# A nanobody interface on Gordonibacter N-acetylglutamate synthase

The surface covered by this nanobody on N-acetylglutamate synthase from Gordonibacter sp. is a largely hydrophobic patch of β-strands, bordered by short loops and several charged residues. All structures and binding outcomes described here are computational predictions, and none has been measured.

Target sequence, possibly a single domain of the protein: MDARTSFRYRQRGTVVWAEYDGGDIVQGHLLGTVDARGGLRFHYHHLNAQGEMRAGVCESTPCLLPDGRLRMEESWQWLTDDCSAGHSVIEEA

Starting nanobody: QLQLVESGGGLVQAGGSMRLSCAASRNIILYAVGWHRQAPGKQRELVAKIYVPLTYLADSVKGRFTISRDNTKNTVYLQMNSLKVEDTAVYYCAASDVSAGIEYWGQGTQVTVSS

In silico complex, binder last:
Amino acid sequence: MDARTSFRYRQRGTVVWAEYDGGDIVQGHLLGTVDARGGLRFHYHHLNAQGEMRAGVCESTPCLLPDGRLRMEESWQWLTDDCSAGHSVIEEA
Amino acid sequence: QLQLVESGGGLVQAGGSMRLSCAASRNIILYAVGWHRQAPGKQRELVAKIYVPLTYLADSVKGRFTISRDNTKNTVYLQMNSLKVEDTAVYYCAASDVSAGIEYWGQGTQVTVSS
């Protein structure tokens, strides 16, 4: 995910959705759920600057470190192109 | 454009209680929202943070402060009990979208604890 990407999140109950753009992304959308522990499970799709449609799924699990920084562990899978999958960790600086 | 407005600060006697509010202009459930404070001549320090049900409290305020959120009002609260003179500071609300690396700050609200 490019740090230049802007998300406009909205929520109704446990349902979360957003549109996003910026960086290499012309227009993107996500839809998913948040559970009581802060876990996210969402599907997303976007059009990139090369005119390609990309879609994927992501599951994100948060925790707060002993010093208060947020750490998120993500499992993701692309549903387009090579259908690659992976895991990543994002921490507040 | 997320806007944060703090309220609830003021003057309180040591041993007293005070509740700060941070009202957001839109949904903040996907943001890590924290309270920071800065006393005169000191560096700003993180006091409390909430991300959905997960919470953090700095050692200096554990047992005295609690942080909570009301998602129907897009508001985060800092309940401060057993206040001490050393809690005197400007308290700032900050909301962070960690995935995007973007952080928003409120204007701050003064808390003054008199002995």

Numbering is sequential along each chain and follows no antibody scheme. In the starting model, the binder's CDR1 lies against target Y9, Q11, V16 and L40. CDR2 covers target A36 to G38 and much of P62 to L70, and CDR3 meets target L70, I90 and E92. Each variant is made from, and compared with, the best design so far, called the parent.

## CDR1 and CDR2 on the target strands

L30F replaces a CDR1 leucine that rests against target Y9, V16 and L40. Predicted affinity is essentially unchanged, and the parent is retained. The phenylalanine meets the same residues, while binder I29 gains contact with target Y9 and binder Y51 with target M72. In this background, the patch appears to accept either hydrophobic side chain.

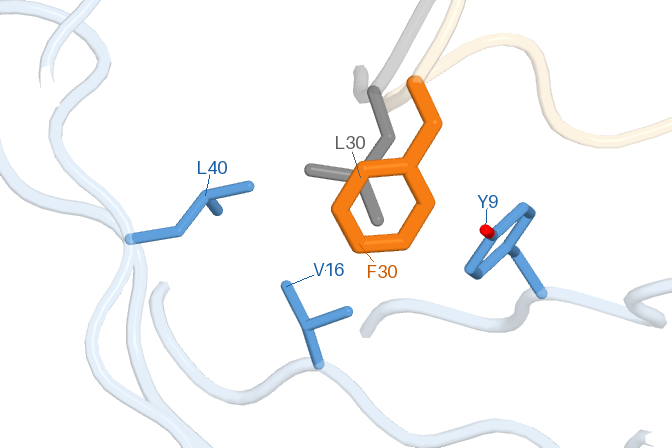
L30F with target Y9, V16 and L40, showing the old side chain in gray, the new one in orange and target residues in blue. In every panel, a dashed line is a polar contact in that particular model; the text counts only contacts that most of the models share.

Binder N27, which only grazes target Q11, becomes leucine in N27L. The variant is level with the parent by the score and is not adopted. Leucine sits more fully against Q11, but a nonpolar contact with this polar side chain seems to add little.

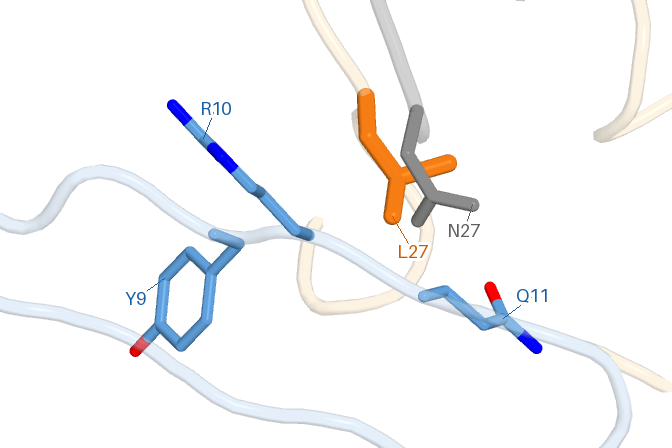
N27L beside target Y9, R10 and Q11.

Y51P/Y56L replaces two CDR2 tyrosines, the first lying on target P62 and L70 and the second on the target loop of P66, D67 and G68. This variant is predicted to bind worse and is set aside. It cannot be placed reliably on the target, so its contacts are unknown. Lost aromatic surface or a backbone constrained by proline could be responsible, and the two changes cannot be separated.

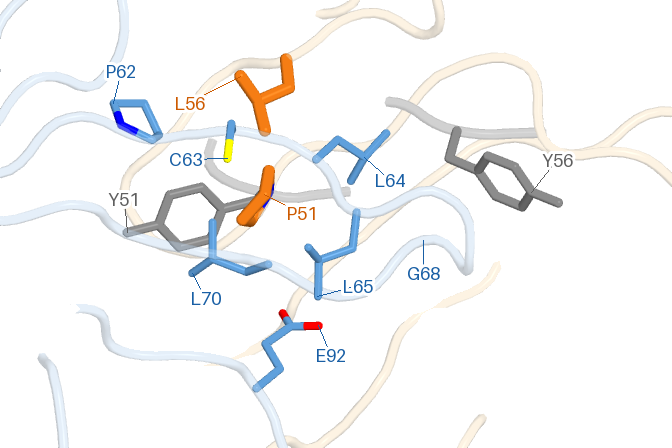
Y51P/Y56L with target P62 to L65, G68, L70 and E92.

In L54A, the change falls on a CDR2 leucine that lies along target P62, C63 and L64. Predicted affinity decreases, so the leucine stays. No dependable binding geometry emerges for the variant. Alanine is probably too short to cover this nonpolar stretch of strand.

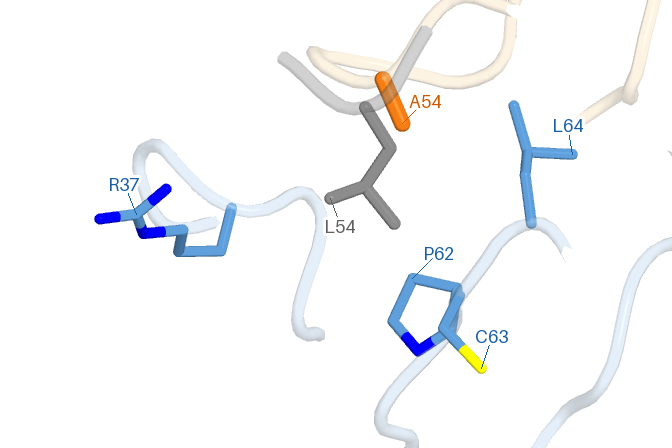
L54A near target R37, P62, C63 and L64.

R26F/I29Y/A32Y introduces three aromatic rings into CDR1. In the parent, binder R26 brushes target Y9, I29 rests on target Q11, and A32 lightly contacts target L70 and E92. The combination is inferior by the score and is discarded. Its position on the target is uncertain. Crowding is a plausible cause, although no single change can be blamed.

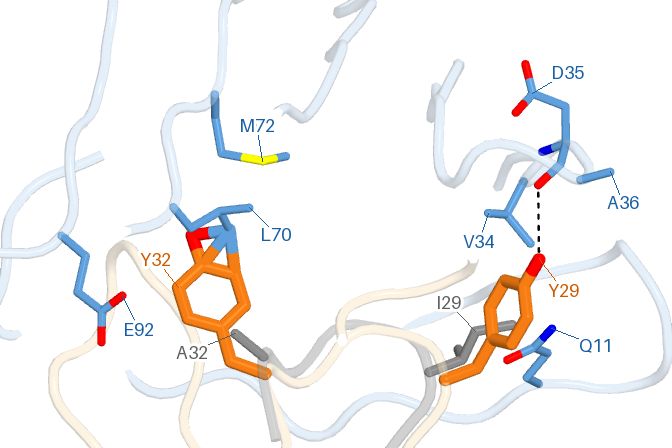
I29Y/A32Y with target Q11, V34 to A36, L70, M72 and E92.

N27H puts histidine in place of the binder asparagine at the fringe of target Q11. The variant is predicted to bind about as well as the parent, which stands. Histidine makes the same marginal contact. Together with N27L, this suggests that side-chain identity matters little here.

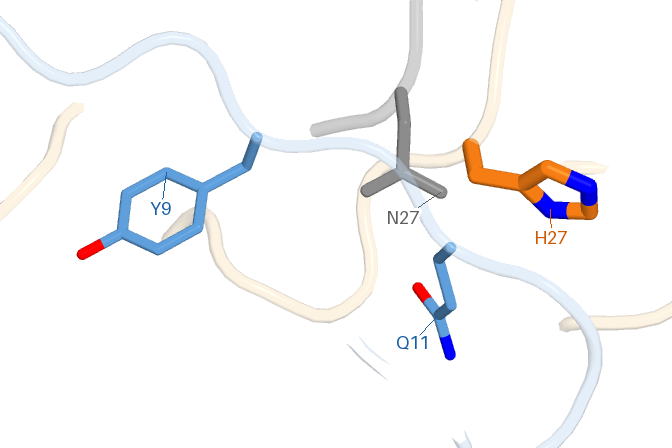
N27H beside target Y9 and Q11.

Y31V/Y51T changes binder Y31, which has no persistent target contact, and Y51, which covers target P62 and L70. Predicted affinity decreases, and neither change is kept. The modelled complex is too uncertain to assign contacts. Both variants lacking Y51 fare worse, consistent with a useful role for its ring, but each also carries a second change.

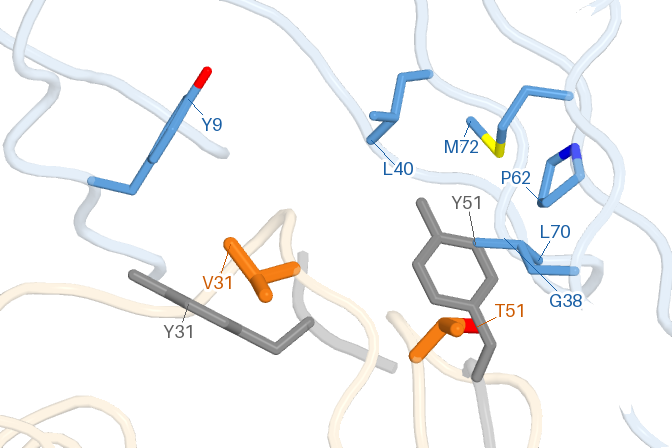
Y31V/Y51T with target Y9, G38, L40, P62, L70 and M72.

## CDR3 near the target's N-terminal segment

D97E lengthens an acidic CDR3 residue that skims target F7 and Y9. By the score the variant is comparable to the parent, and aspartate is retained. Glutamate keeps only a faint contact with F7, while binder Y51 gains target M72. Preserving the charge at a peripheral position probably alters little.

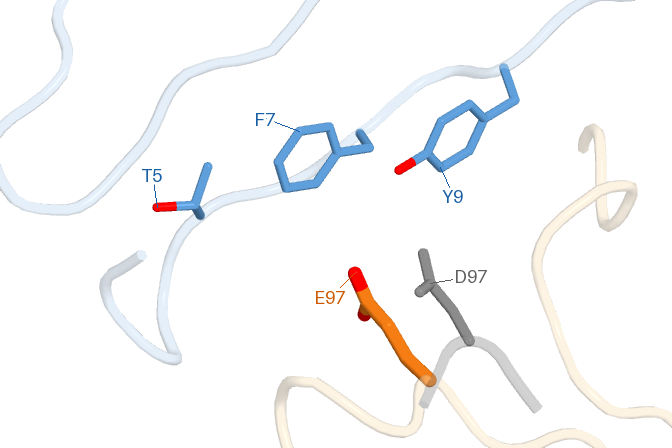
D97E near target T5, F7 and Y9.

## CDR2 and CDR1 around the target loops

V52W enlarges a CDR2 valine that sits against target G38. The variant is predicted to bind better and becomes the parent. Tryptophan reaches target V34, and the neighboring binder P53 now lies against G38. The broad indole ring probably buries hydrophobic surface that valine cannot reach.

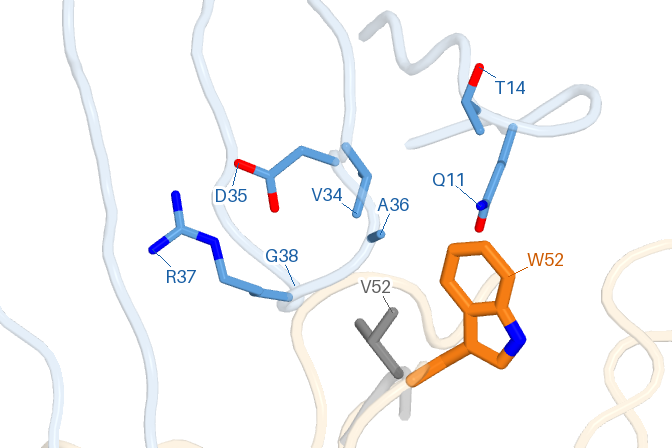
V52W with target Q11, T14 and V34 to G38.

K49Y replaces a CDR2 lysine that contacts target L64 and G68, donates a hydrogen bond to the G68 backbone and forms a salt bridge with target E92. Predicted affinity decreases sharply, and the lysine is kept. The variant has no reliable placement. Tyrosine is neutral and much less flexible, so it probably cannot replace an amino group that serves both a backbone carbonyl and a carboxylate.

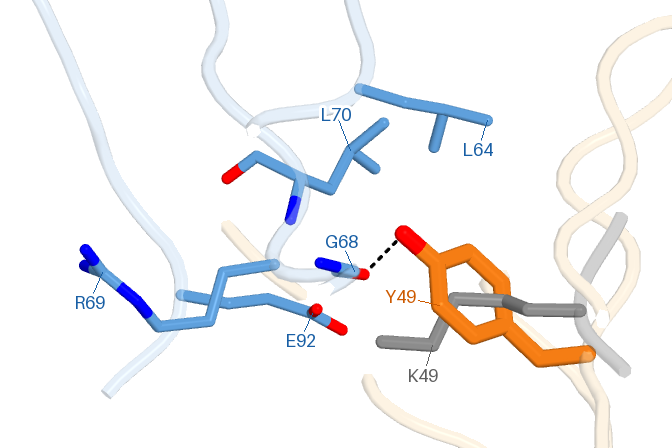
K49Y with target L64, G68, R69, L70 and E92.

L30F/P53T alters both CDR1 and CDR2. In the current parent, binder L30 rests on target Y9, and P53 on target R37 and G38. The variant is far superior by the score, and both changes are carried forward. F30 contacts target Y9 and V16, while T53 lies against target A36 and hydrogen-bonds to its backbone, including a main-chain to main-chain bond. Binder W52 gains target A36, R37 and G38, although binder I29 loses target Q11 and binder V98 loses target E92. Threonine has the backbone NH that proline lacks, which may explain the pairing with the loop. Since L30F was neutral earlier, P53T is the likelier contributor, but neither change is isolated in this parent.

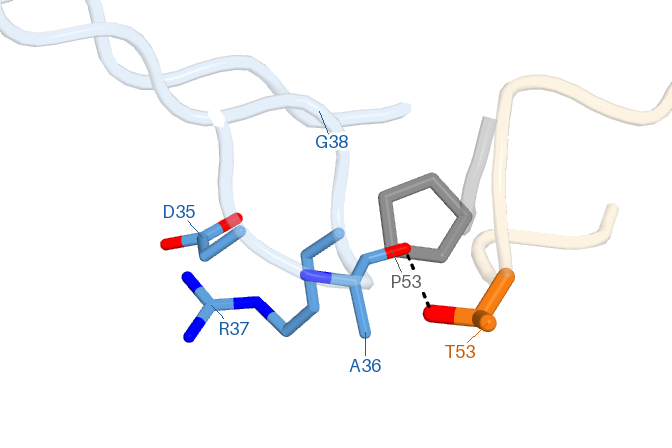
P53T beside target D35, A36, R37 and G38.

A32L adds bulk to a CDR1 alanine that just reaches target L70. This variant is predicted to bind worse and is dropped. Leucine makes fuller contact with L70, and binder F30 and V98 gain target L40 and E92, respectively. However, the hydrogen bond from binder S96 to E92 disappears, as do the contacts of framework L46 with target G68 and binder Y51 with target M72. The larger side chain may wedge neighboring parts of the interface apart.

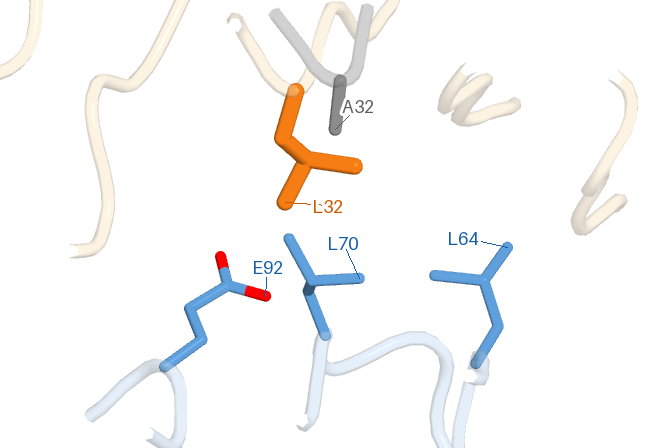
A32L near target L64, L70 and E92.

## The three CDRs, from the A36 loop to the I90 strand

T53P/S99R replaces the binder threonine bonded to the backbone of target A36, along with a CDR3 serine that grazes target I90. Predicted affinity decreases, leaving the parent in place. The binder shifts on the target. P53 rests on target R37 and G38 without the bonds to A36, and R99 meets target M72 and forms a salt bridge with target E74. CDR1 gains contacts with target Y9 and Q11, whereas binder K49, Y51 and W52 lose packing against target G68, M72 and A36, respectively. The lost backbone pairing may outweigh the new salt bridge, though arginine could itself contribute to the shift.

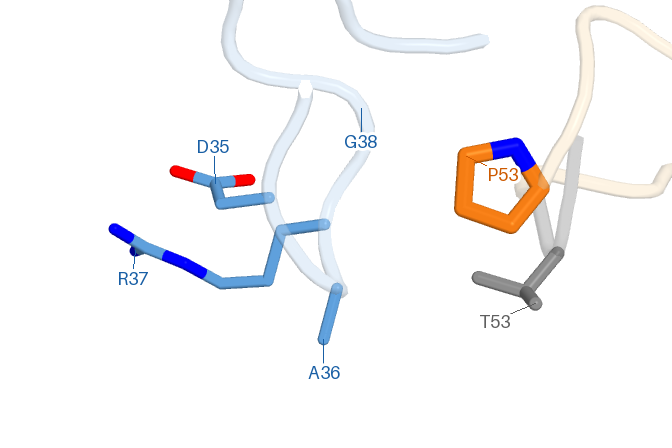
T53P beside target D35, A36, R37 and G38.

Y31L/S99A/E103T changes binder Y31 and E103, neither of which contacts the target consistently, and S99, at the edge of target I90. The variant is superior by the score and becomes the parent. L31 and T103 likewise make no lasting contact, and A99 still only brushes I90. Elsewhere, binder N27 gains a hydrogen bond to the backbone of target Y9, I29 settles against that tyrosine, and F30 reaches target L40, while K49 loses packing against target G68. The changed residues' own contacts do not explain the gain, which may reflect an indirect adjustment of CDR1.

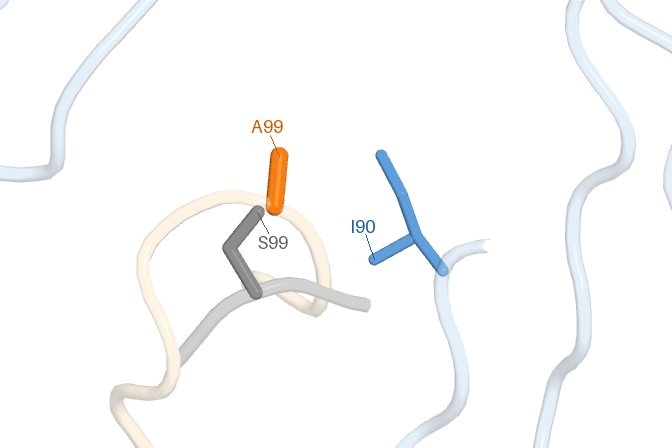
S99A next to target I90.

W52D places an acid at the CDR2 position where tryptophan spans target Q11, V34, A36, R37 and G38. The variant is predicted to bind far worse, so tryptophan remains. Aspartate contacts only G38, forming a hydrogen bond to its backbone. Binder T53 loses its main-chain pairing and packing with A36, and binder L54 loses R37. With tryptophan favored over both valine and aspartate, a large ring seems to suit this site, perhaps also steadying its neighbors against the loop.

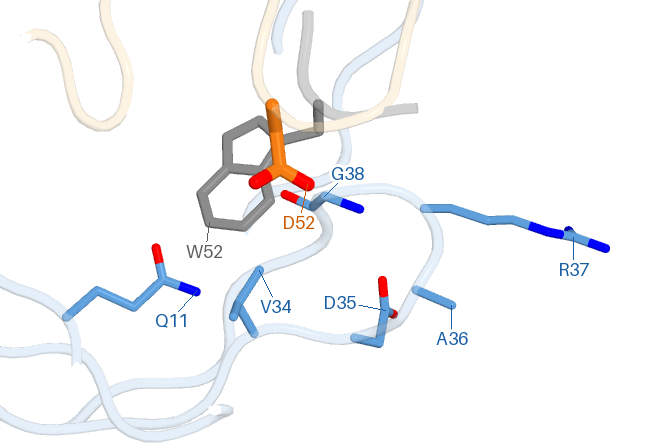
W52D with target Q11 and V34 to G38.

A99W substitutes tryptophan for the CDR3 alanine in slight contact with target I90. Predicted affinity stays about the same, and the change is not adopted. The new side chain lies against target M1, M72 and I90 and hydrogen-bonds to target E74. The contacts do not explain why this added coverage brings no advantage.

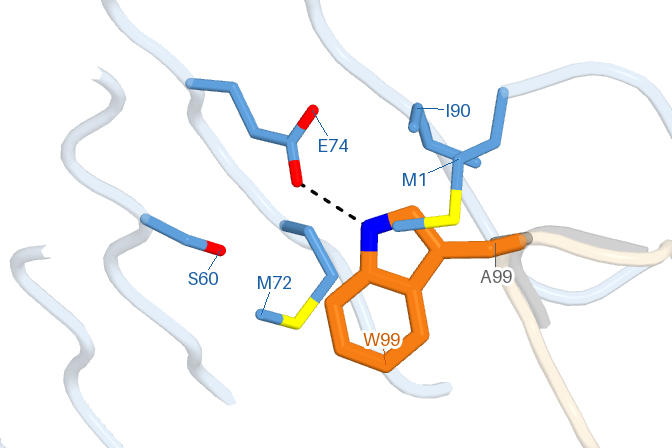
A99W with target M1, S60, M72, E74 and I90.

F30T/S96G changes binder F30, which covers target Y9, V16, V34 and L40, and binder S96, which touches and hydrogen-bonds to target E92. The variant is markedly inferior by the score and is not kept. T30 retains only Y9, and G96 has no consistent contact. Binder W52 exchanges target R37 and G38 for V16 and L40, and binder A32 loses target L70. Tryptophan may be moving into the space that phenylalanine vacates, but the effect of this cannot be separated from the loss of the serine's hydrogen bond.

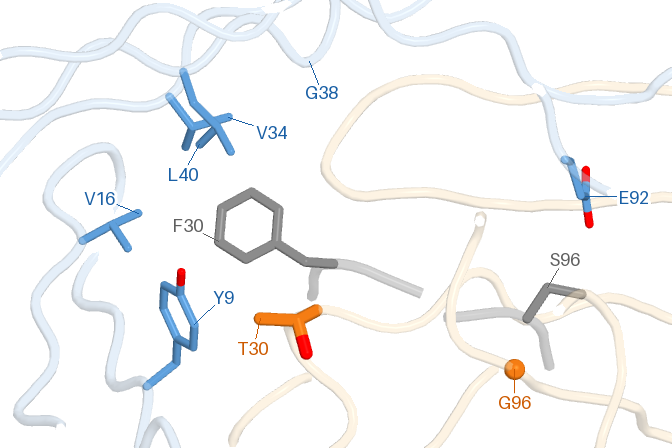
F30T/S96G with target Y9, V16, V34, G38, L40 and E92.

## The whole interface

The best design overall carries L30F/Y31L/V52W/P53T/S99A/E103T. It is predicted to bind far better than the starting nanobody, and its interface is modelled with confidence.

Final sequence: QLQLVESGGGLVQAGGSMRLSCAASRNIIFLAVGWHRQAPGKQRELVAKIYWTLTYLADSVKGRFTISRDNTKNTVYLQMNSLKVEDTAVYYCAASDVAAGITYWGQGTQVTVSS

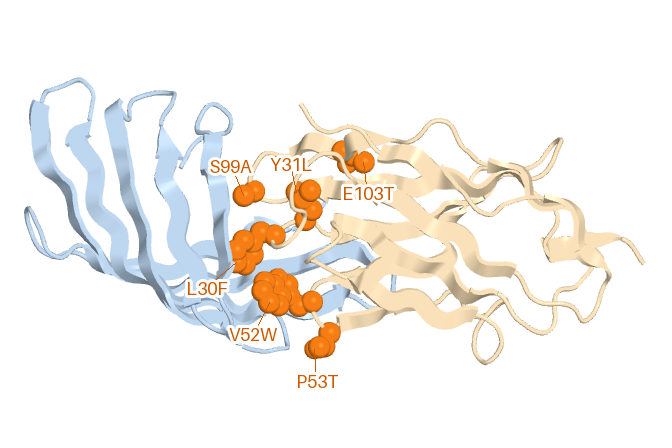
The final complex, with the target in pale blue, the binder in pale orange and side chains that differ from the start as orange spheres.

The predictions favor a binder anchored by CDR2. Single changes support a lysine at position 49 to link the target G68 backbone and E92, a large aromatic residue at 52 to cover target V34 and the adjoining loop, and a leucine-sized hydrophobic residue at 54 along target P62 to L64. Combined changes suggest, less directly, a residue such as threonine at 53 whose backbone can pair with target A36, and tyrosines at 51 and 56. They also point to a substantial hydrophobic side chain at 30 for the target patch around Y9, and a small hydrogen-bond donor at 96 facing target E92.

The same predictions argue against proline at binder position 53, aspartate at 52, loss of the lysine at 49, a shortened side chain at 54 and added bulk at 32. Binder positions 27, 97 and 99 tolerate the single changes tried, but extra contacts at 27 and 99 bring no predicted gain. The favored binder keeps the hydrophobic strands covered while preserving its polar links to target A36, G68 and E92.